# Editing a minibinder against an SRPBCC family protein

The target is an SRPBCC family protein from an Acidobacteriota bacterium.

Target sequence: MNDDLVIRRSRTIAAPVAEVWALMAAPANLERAHPFCRRNVVQVWPGAEARDSIEYYNGLVLNRRFRSWLDGVGYDLEIGRGSGKDAEVRWRVEPAATGALLAIEIRPDLARIRPRWPAWLRRLVLRRIIASQLGKYLDAVLQGFDHCITTGQPVRRNQFGPHPLFSPA

Starting binder sequence: HSESSEESLARARAELRRFFFAQLDEFYEESPPDDDEALLRAFRKVAAFAERLAKKYGSENVDEAGEKVVEEVDEEIDRRR

Predicted complex (target, then binder):
């Protein structure tokens, strides 16, 4: 049985890899660049032992625990409520013909999605609803990083539209 | 008297299929195809129904029925896109 689903989005940003990486590596960067982030609280930063939290505008708080950190390239982290793991997340930046390609992957943990529901229904929800919602989420986050990097201006709440799971209208 | 496991599976599958497709029909009649909240509400009703079926036919039978029915549902969603 294949429980794995990877939601991946990418965006070419008209800036060098070093500028994209500089934002990714800055503490509390989600407050500047993430359209659904109300607060980004850093506990340990930077590096492979980094930990922070993101509070979304709907009040949801997720904790991030970094597991790898590749200077100038990206990082891998786990994200979840409390001490749990709701998903694994990978960020990568690489050179592109017209700047840098920033890519984000989310691998949600099926067991954490509607755990009281039957597995067959949870997989359908993941495929038909959660994947769509996380795709829209990633597109908005990538637009936020692009905006912040290319204009120097912080991203405002829901600048690229609201999100029902994190920051409704 | 008690039903065989095979009879219970067949009935669970038939009831689950009927209910699930009824929820899909209602969703497509009442909501835009991309209304994820409305679709989730439909699936929530199916989850509640599956729980009731499990009390009636047993969790193993409903899980097996659901694996088959959800494949048909997945194809139906694609057909309506």
């Amino acid at each position: 049985m294949n429980d794995d689903l990877v939601i991946r989005r990418s965006r070419t940003i008209a800036a060098p890899v070093a500028e994209v990486w500089a934002l990714m590596a800055a503490p509390a960067n989600l407050e500047r660049a993430h359209p659904f982030c109300r607060r980004n609280v850093v506990q340990v930063w930077p590096g492979a032992e980094a930990r922070d939290s993101i509070e979304y505008y709907n009040g949801l708080v997720l904790n991030r625990r970094f597991r790898s950190w590749l200077d100038g390239v990206g990082y891998d982290l786990e994200i979840g409520r409390g001490s749990g793991k709701d998903a694994e997340v990978r960020w990568r930046v690489e050179p592109a013909a017209t700047g840098a390609l920033l890519a984000i992957e989310i691998r949600p943990d099926l067991a954490r999605i509607r755990p009281r529901w039957p597995a067959w229904l949870r997989r359908l929800v993941l495929r038909r609803i959660i994947a769509s919602q996380l795709g829209k989420y990633l597109d908005a986050v990538l637009q936020g990083f692009d905006h912040c990097i290319t204009t120097g201006q912080p991203v405002r709440r829901n600048q690229f539209g609201p999100h029902p799971l994190f920051s409704p209208a | 008297h008690s039903e065989s496991s095979e009879e219970s599976l067949a009935r669970a599958r038939a009831e689950l299929r009927r209910f699930f497709f009824a929820q899909l029909d209602e969703f497509y009649e009442e909501s835009p195809p991309d209304d994820d909240e409305a679709l989730l509400r439909a699936f929530r009703k199916v989850a509640a129904f599956a729980e009731r079926l499990a009390k009636k036919y047993g969790s193993e039978n409903v899980d097996e029925a659901g694996e088959k029915v959800v494949e048909e549902v997945d194809e139906e969603i694609d057909r309506r896109r």

All structures and binding changes here are computed predictions, not laboratory measurements.

## Helices 2 and 3 against the target

The first variant combines Phe43Tyr and Ala47Val in binder helix 2 with Glu67Arg in helix 3. Originally, Phe43 lies against target Trp117, Leu121, Leu124, Val125 and Ile129, and Ala47 shares that tryptophan. Glu67 touches target Trp120 and forms a salt bridge with target Arg123. The combination is computed to be unfavorable. Tyr43 loses both leucines, Val47 adds target Pro118, and Arg67 loses the bridge. Either loss could matter, and the starting design remains the running best.

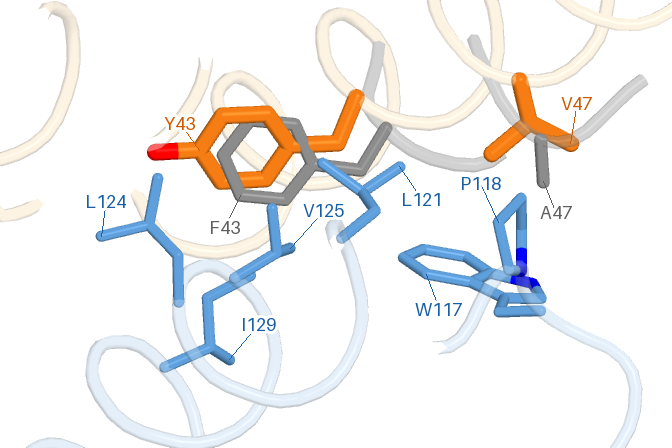
Phe43Tyr and Ala47Val near target Trp117, Leu121 and Leu124, with old side chains gray, new ones orange and target residues blue. Dashes in these pictures mark polar contacts in a single prediction; the text counts only contacts that most of the models share.

Next come Glu37Leu and Asp74Ser. In helix 2, Glu37 only grazes target Pro164; in helix 3, Asp74 touches target Leu124 and pairs with target Arg127 and Arg128. This variant is computed to be favorable and becomes the running best. Leu37 settles against the proline, while Ser74 keeps only a backbone hydrogen bond to Arg128. The new nonpolar contact may outweigh the lost salt bridges, although neither edit is tested alone.

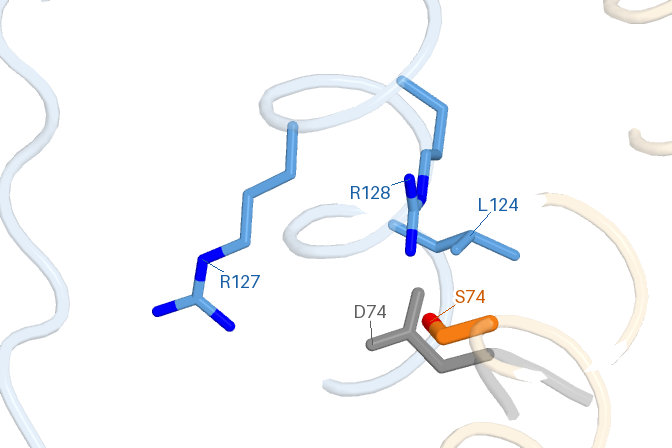
Asp74Ser beside target Leu124, Arg127 and Arg128.

Asp34Arg, Ala50Met and Glu67Gln alter a loop residue that brushes target Lys136, a helix 2 alanine against target Trp120, and the partner of target Arg123. Together they are computed to be strongly unfavorable. Arg34 finds no steady partner, Met50 adds target Pro118, and Gln67 trades its salt bridge for contact with Trp120. Binder Leu16 and Phe20 also lose contacts, so crowding may compound the loss of charge pairing.

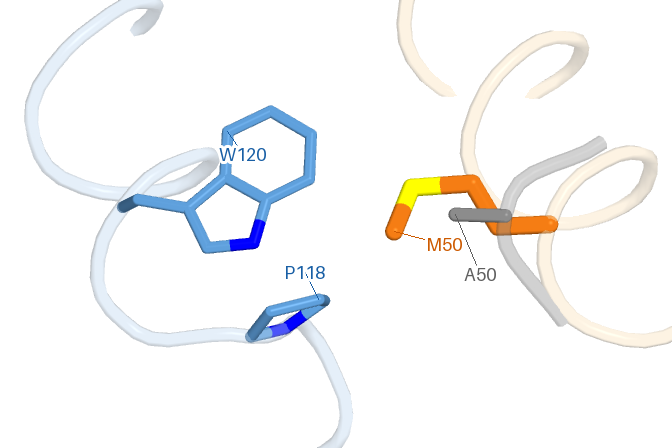
Ala50Met with target Pro118 and Trp120.

Leu9Tyr and Ser31His, at positions without steady target contact, accompany Arg44Glu. In helix 2, Arg44 rests on target Trp117, close to the like charge of target Arg114. The result is computed to be favorable, and all three edits carry forward. Glu44 keeps the tryptophan contact and bridges to Arg114, while binder Glu51 gains a bridge to target Arg116. Tyr9 and His31 stay off the interface. Turning repulsion into attraction is a plausible explanation, though this variant does not isolate it.

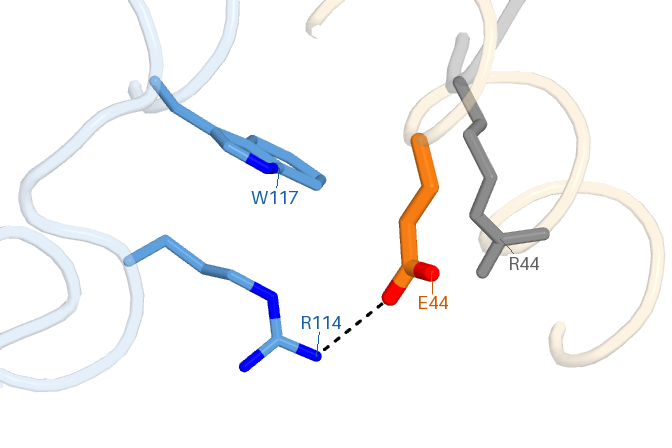
Arg44Glu beside target Arg114 and Trp117.

## The beginning of helix 2 and outlying positions

Asp36Asn, Leu39Ala and Leu40Phe replace three residues that touch target Ile129; Asp36 also contacts and hydrogen-bonds to target Gln133. The set is computed to be unfavorable. Asn36 loses the hydrogen bond, Ala39 hardly reaches Ile129, and Phe40 lies instead against target Arg114, Trp117 and Val125. Looser packing around the isoleucine may be the cost.

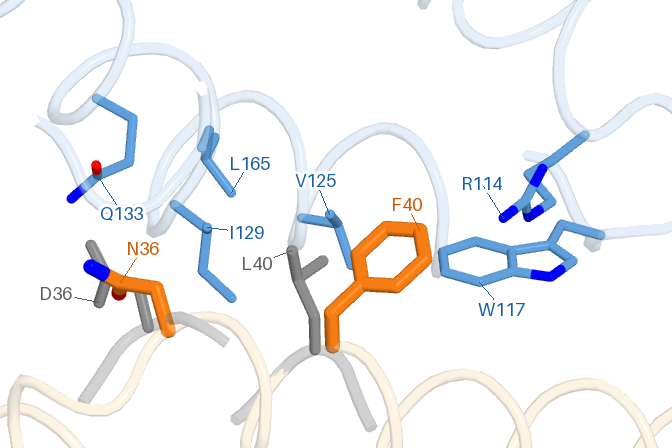
Leu40Phe and Asp36Asn among target Arg114, Trp117, Ile129 and Gln133.

Another variant pairs Leu37Lys with Glu67Tyr. In the running best, Leu37 sits against target Pro164 and Leu165, and Glu67 bridges to target Arg123. The computed effect is strongly unfavorable. Lys37 makes no steady contact, and Tyr67 lies on target Trp120 without the bridge. The binder probably suffers from giving up a nonpolar patch, a charge pair, or both.

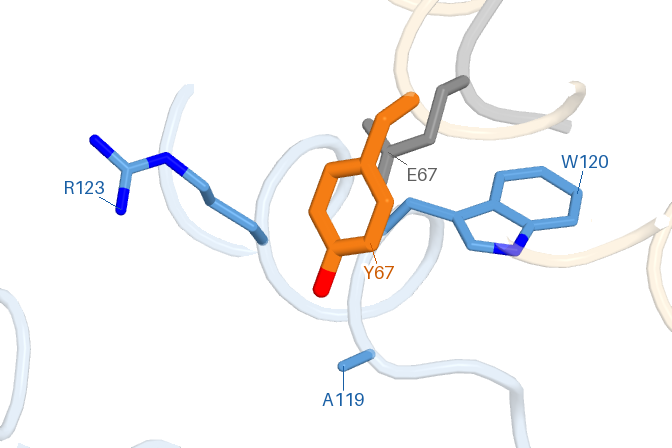
Glu67Tyr near target Ala119, Trp120 and Arg123.

Asp36Val, on its own, replaces the aspartate that touches target Ile129 and hydrogen-bonds to target Gln133. It is computed to be favorable and joins the running best. Val36 gives up the hydrogen bond but fits against target Gln133 and Pro164. Elsewhere, binder Phe20 regains target Leu121, and target Trp117 gains packing from binder Phe43 and a hydrogen bond from Glu44. A small nonpolar side chain seems to seat the helix better here.

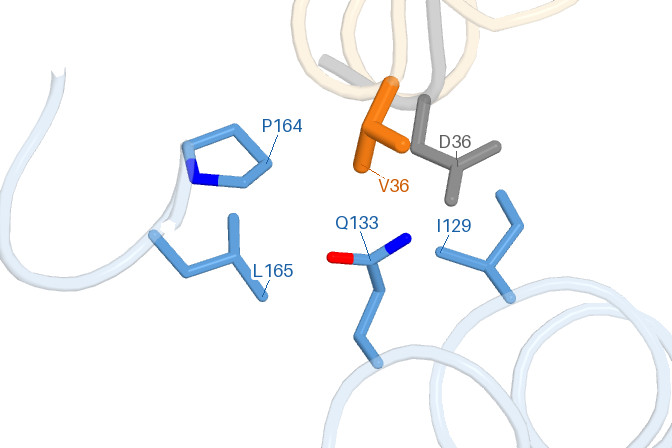
Asp36Val with target Ile129, Gln133, Pro164 and Leu165.

Glu3Leu changes a residue in the binder's N-terminal loop that has no steady target partner. The edit is computed to be strongly unfavorable. Leu3 has no partner either, and binder Asp63 and Glu67 gain contacts with target Trp120. The contacts do not explain this result.

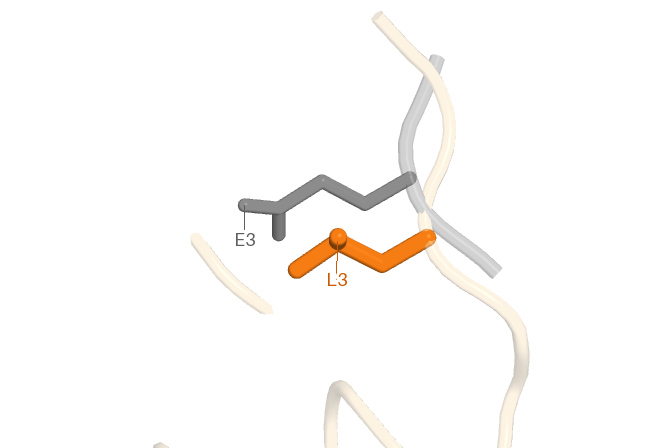
Glu3Leu, with no target residue near enough to draw.

## Around the target's Trp117 loop

Leu40Tyr, Ala47Trp and Ser74Thr come together. Leu40 touches target Ile129, Ala47 touches target Trp117, and Ser74 now only skims target Leu124 and Arg128. The outcome is computed to be strongly unfavorable. Tyr40 adds packing and a hydrogen bond to target Arg114, while Trp47 and Thr74 keep their predecessors' partners. Binder Glu44, however, loses its hydrogen bond to Trp117, suggesting that the large rings disturb the fit.

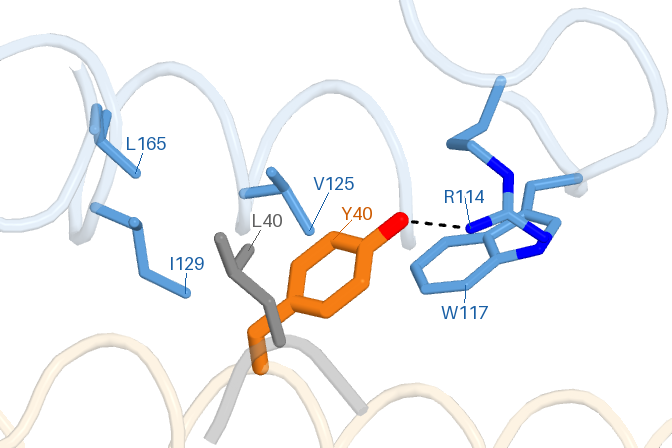
Leu40Tyr among target Arg114, Trp117, Val125 and Ile129.

The next variant carries Leu37Phe, Glu51Phe and Ile77Val. Glu51, in helix 2, bridges to target Arg116; Leu37 now lightly touches target Pro164 and Leu165, as Ile77 in helix 3 does target Arg128. These edits are computed to be strongly unfavorable. Phe37 meets Leu165, Val77 loses contact, and Phe51 covers target Arg116, Trp117 and Pro118. The extra aromatic packing may be poor compensation for a salt bridge.

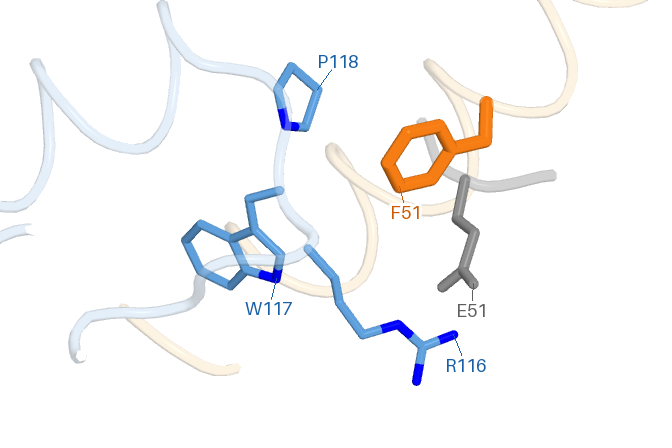
Glu51Phe beside target Arg116, Trp117 and Pro118.

Leu40Ile moves the branch point of a side chain resting on target Ile129. It is computed to be unfavorable. Ile40 keeps that contact, and binder Val46 gains target Leu121, so the contacts offer no clear cause. Leucine's shape and greater preference for helices may matter.

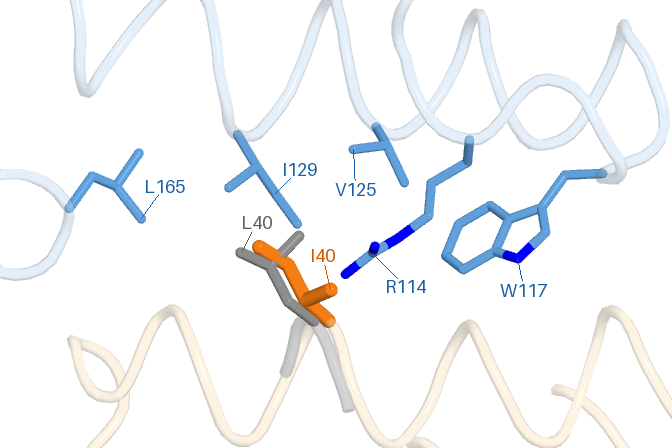
Leu40Ile near target Trp117, Val125 and Ile129.

Leu16Met, Leu37Met and Glu44Leu follow. Leu16, in helix 1, touches target Trp120, and Leu37 grazes target Pro164 and Leu165. Glu44 bridges to target Arg114 and both touches and hydrogen-bonds to target Trp117. The trio is computed to be strongly unfavorable. Both methionines keep the old contacts, whereas Leu44 retains only the packing, making its lost polar interactions the likeliest cause.

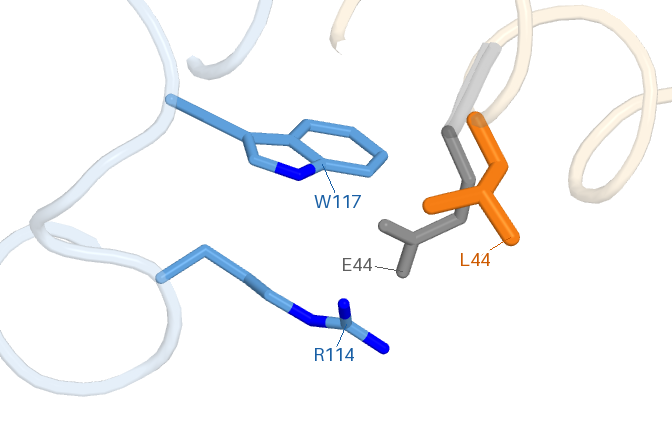
Glu44Leu with target Arg114 and Trp117.

Glu44Phe changes only that glutamate, the partner of target Arg114 and Trp117. This too is computed to be strongly unfavorable. Phe44 still touches the tryptophan but forms neither the salt bridge nor the hydrogen bond. With the position isolated, the inference is firmer that nonpolar contact cannot replace the carboxylate.

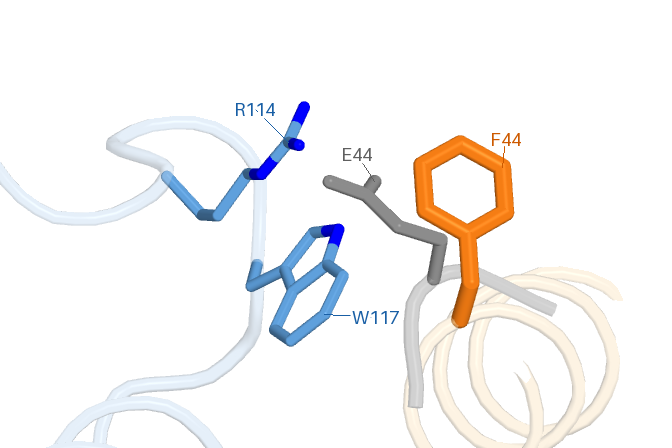
Glu44Phe with target Arg114 and Trp117.

## The N-terminus and positions facing the target's tryptophans

His1Asn alters the binder's first residue, which makes no steady target contact. The edit is computed to be roughly neutral and is not kept. Asn1 also stays off the interface, consistent with the lack of effect.

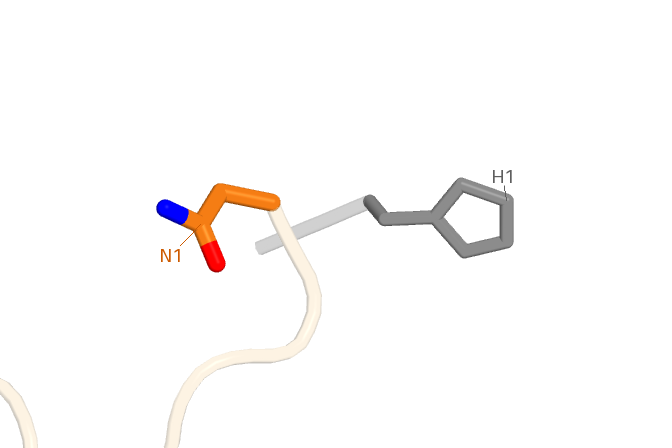
His1Asn, with no target residue near enough to draw.

Ala47Lys puts a long, charged side chain where a methyl group meets target Trp117. The change is computed to be unfavorable. Lys47 additionally reaches target Leu121, but binder Glu44 loses its hydrogen bond to the tryptophan, perhaps because the lysine nudges the ring.

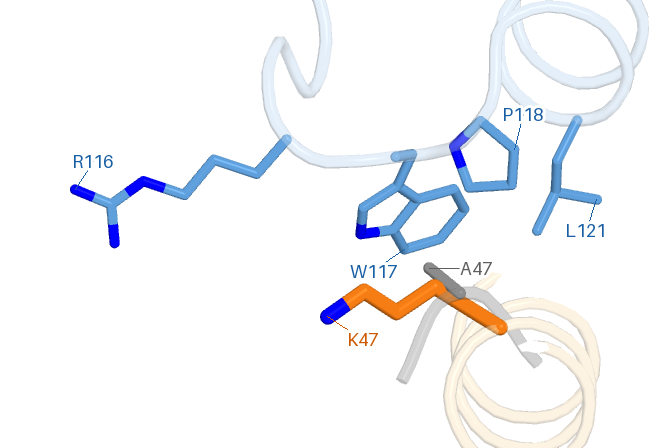
Ala47Lys among target Arg116, Trp117, Pro118 and Leu121.

Ala47Leu places an uncharged side chain at the same contact with target Trp117. It is computed to be unfavorable as well. Leu47 adds target Pro118 and Leu121, but binder Phe20 loses Leu121, Phe43 loses Trp117, and Glu44 loses its salt bridge. Since every larger residue tried here, alone or in combination, accompanies a worse prediction, size is the likely problem.

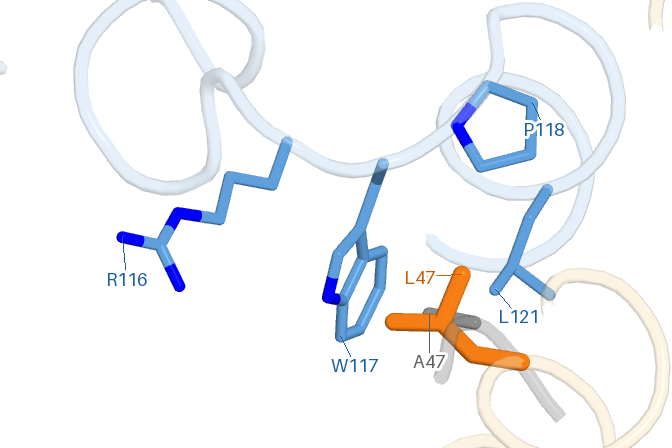
Ala47Leu among target Arg116, Trp117, Pro118 and Leu121.

Asp63Tyr replaces a helix 3 residue in glancing contact with target Pro118 and Trp120. It is computed to make little difference, and the running best stands. Tyr63 merely brushes the tryptophan, apparently too lightly to contribute.

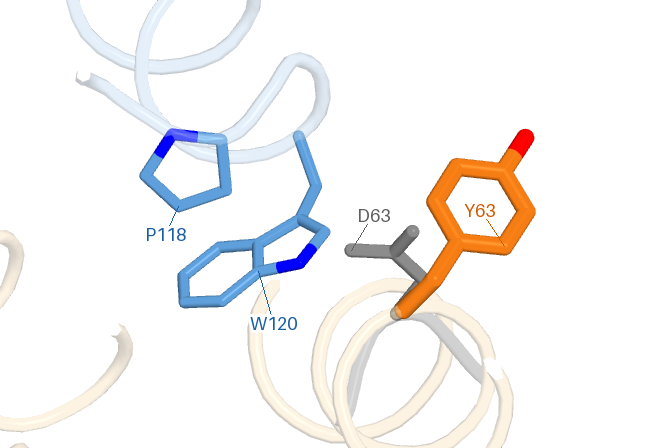
Asp63Tyr near target Pro118 and Trp120.

## The whole interface

The overall best design carries Leu9Tyr, Ser31His, Asp36Val, Glu37Leu, Arg44Glu and Asp74Ser. It is computed to be far more favorable than the start, with a confidently predicted interface.

Final binder sequence: HSESSEESYARARAELRRFFFAQLDEFYEEHPPDDVLALLRAFEKVAAFAERLAKKYGSENVDEAGEKVVEEVSEEIDRRR

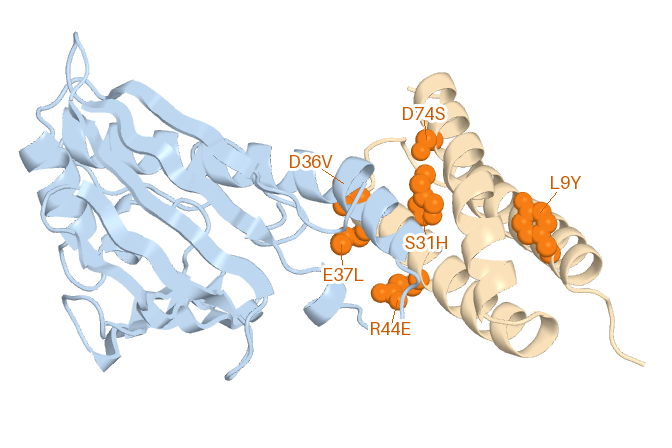
The final complex, with the target pale blue, the binder pale orange and side chains that differ from the start as orange spheres.

The predictions favor a closely fitted nonpolar center. Binder Phe43 spans the target surface from Trp117 to Ile129, and Phe20 meets target Leu121 and Leu124. Binder Leu16, Val46, Ala50 and Val70 surround target Trp120, while Leu39 and Leu40 cover target Ile129. Position 47 does best as alanine, and position 40 as leucine. Near target Pro164, valine is favored at 36 and, less certainly, leucine at 37.

Around this center, the predictions favor acidic residues facing the target's arginines. Glu44 with Arg114 has the clearest support. Glu51 with Arg116 and Glu67 with Arg123 are supported only by combined edits, and Asp78 with Arg128 is untested. Not every bridge is essential, since the best design lacks those of Asp74. The edits to avoid are those that enlarge position 47 or trade these glutamates for extra packing: more contact does not reliably mean better predicted binding.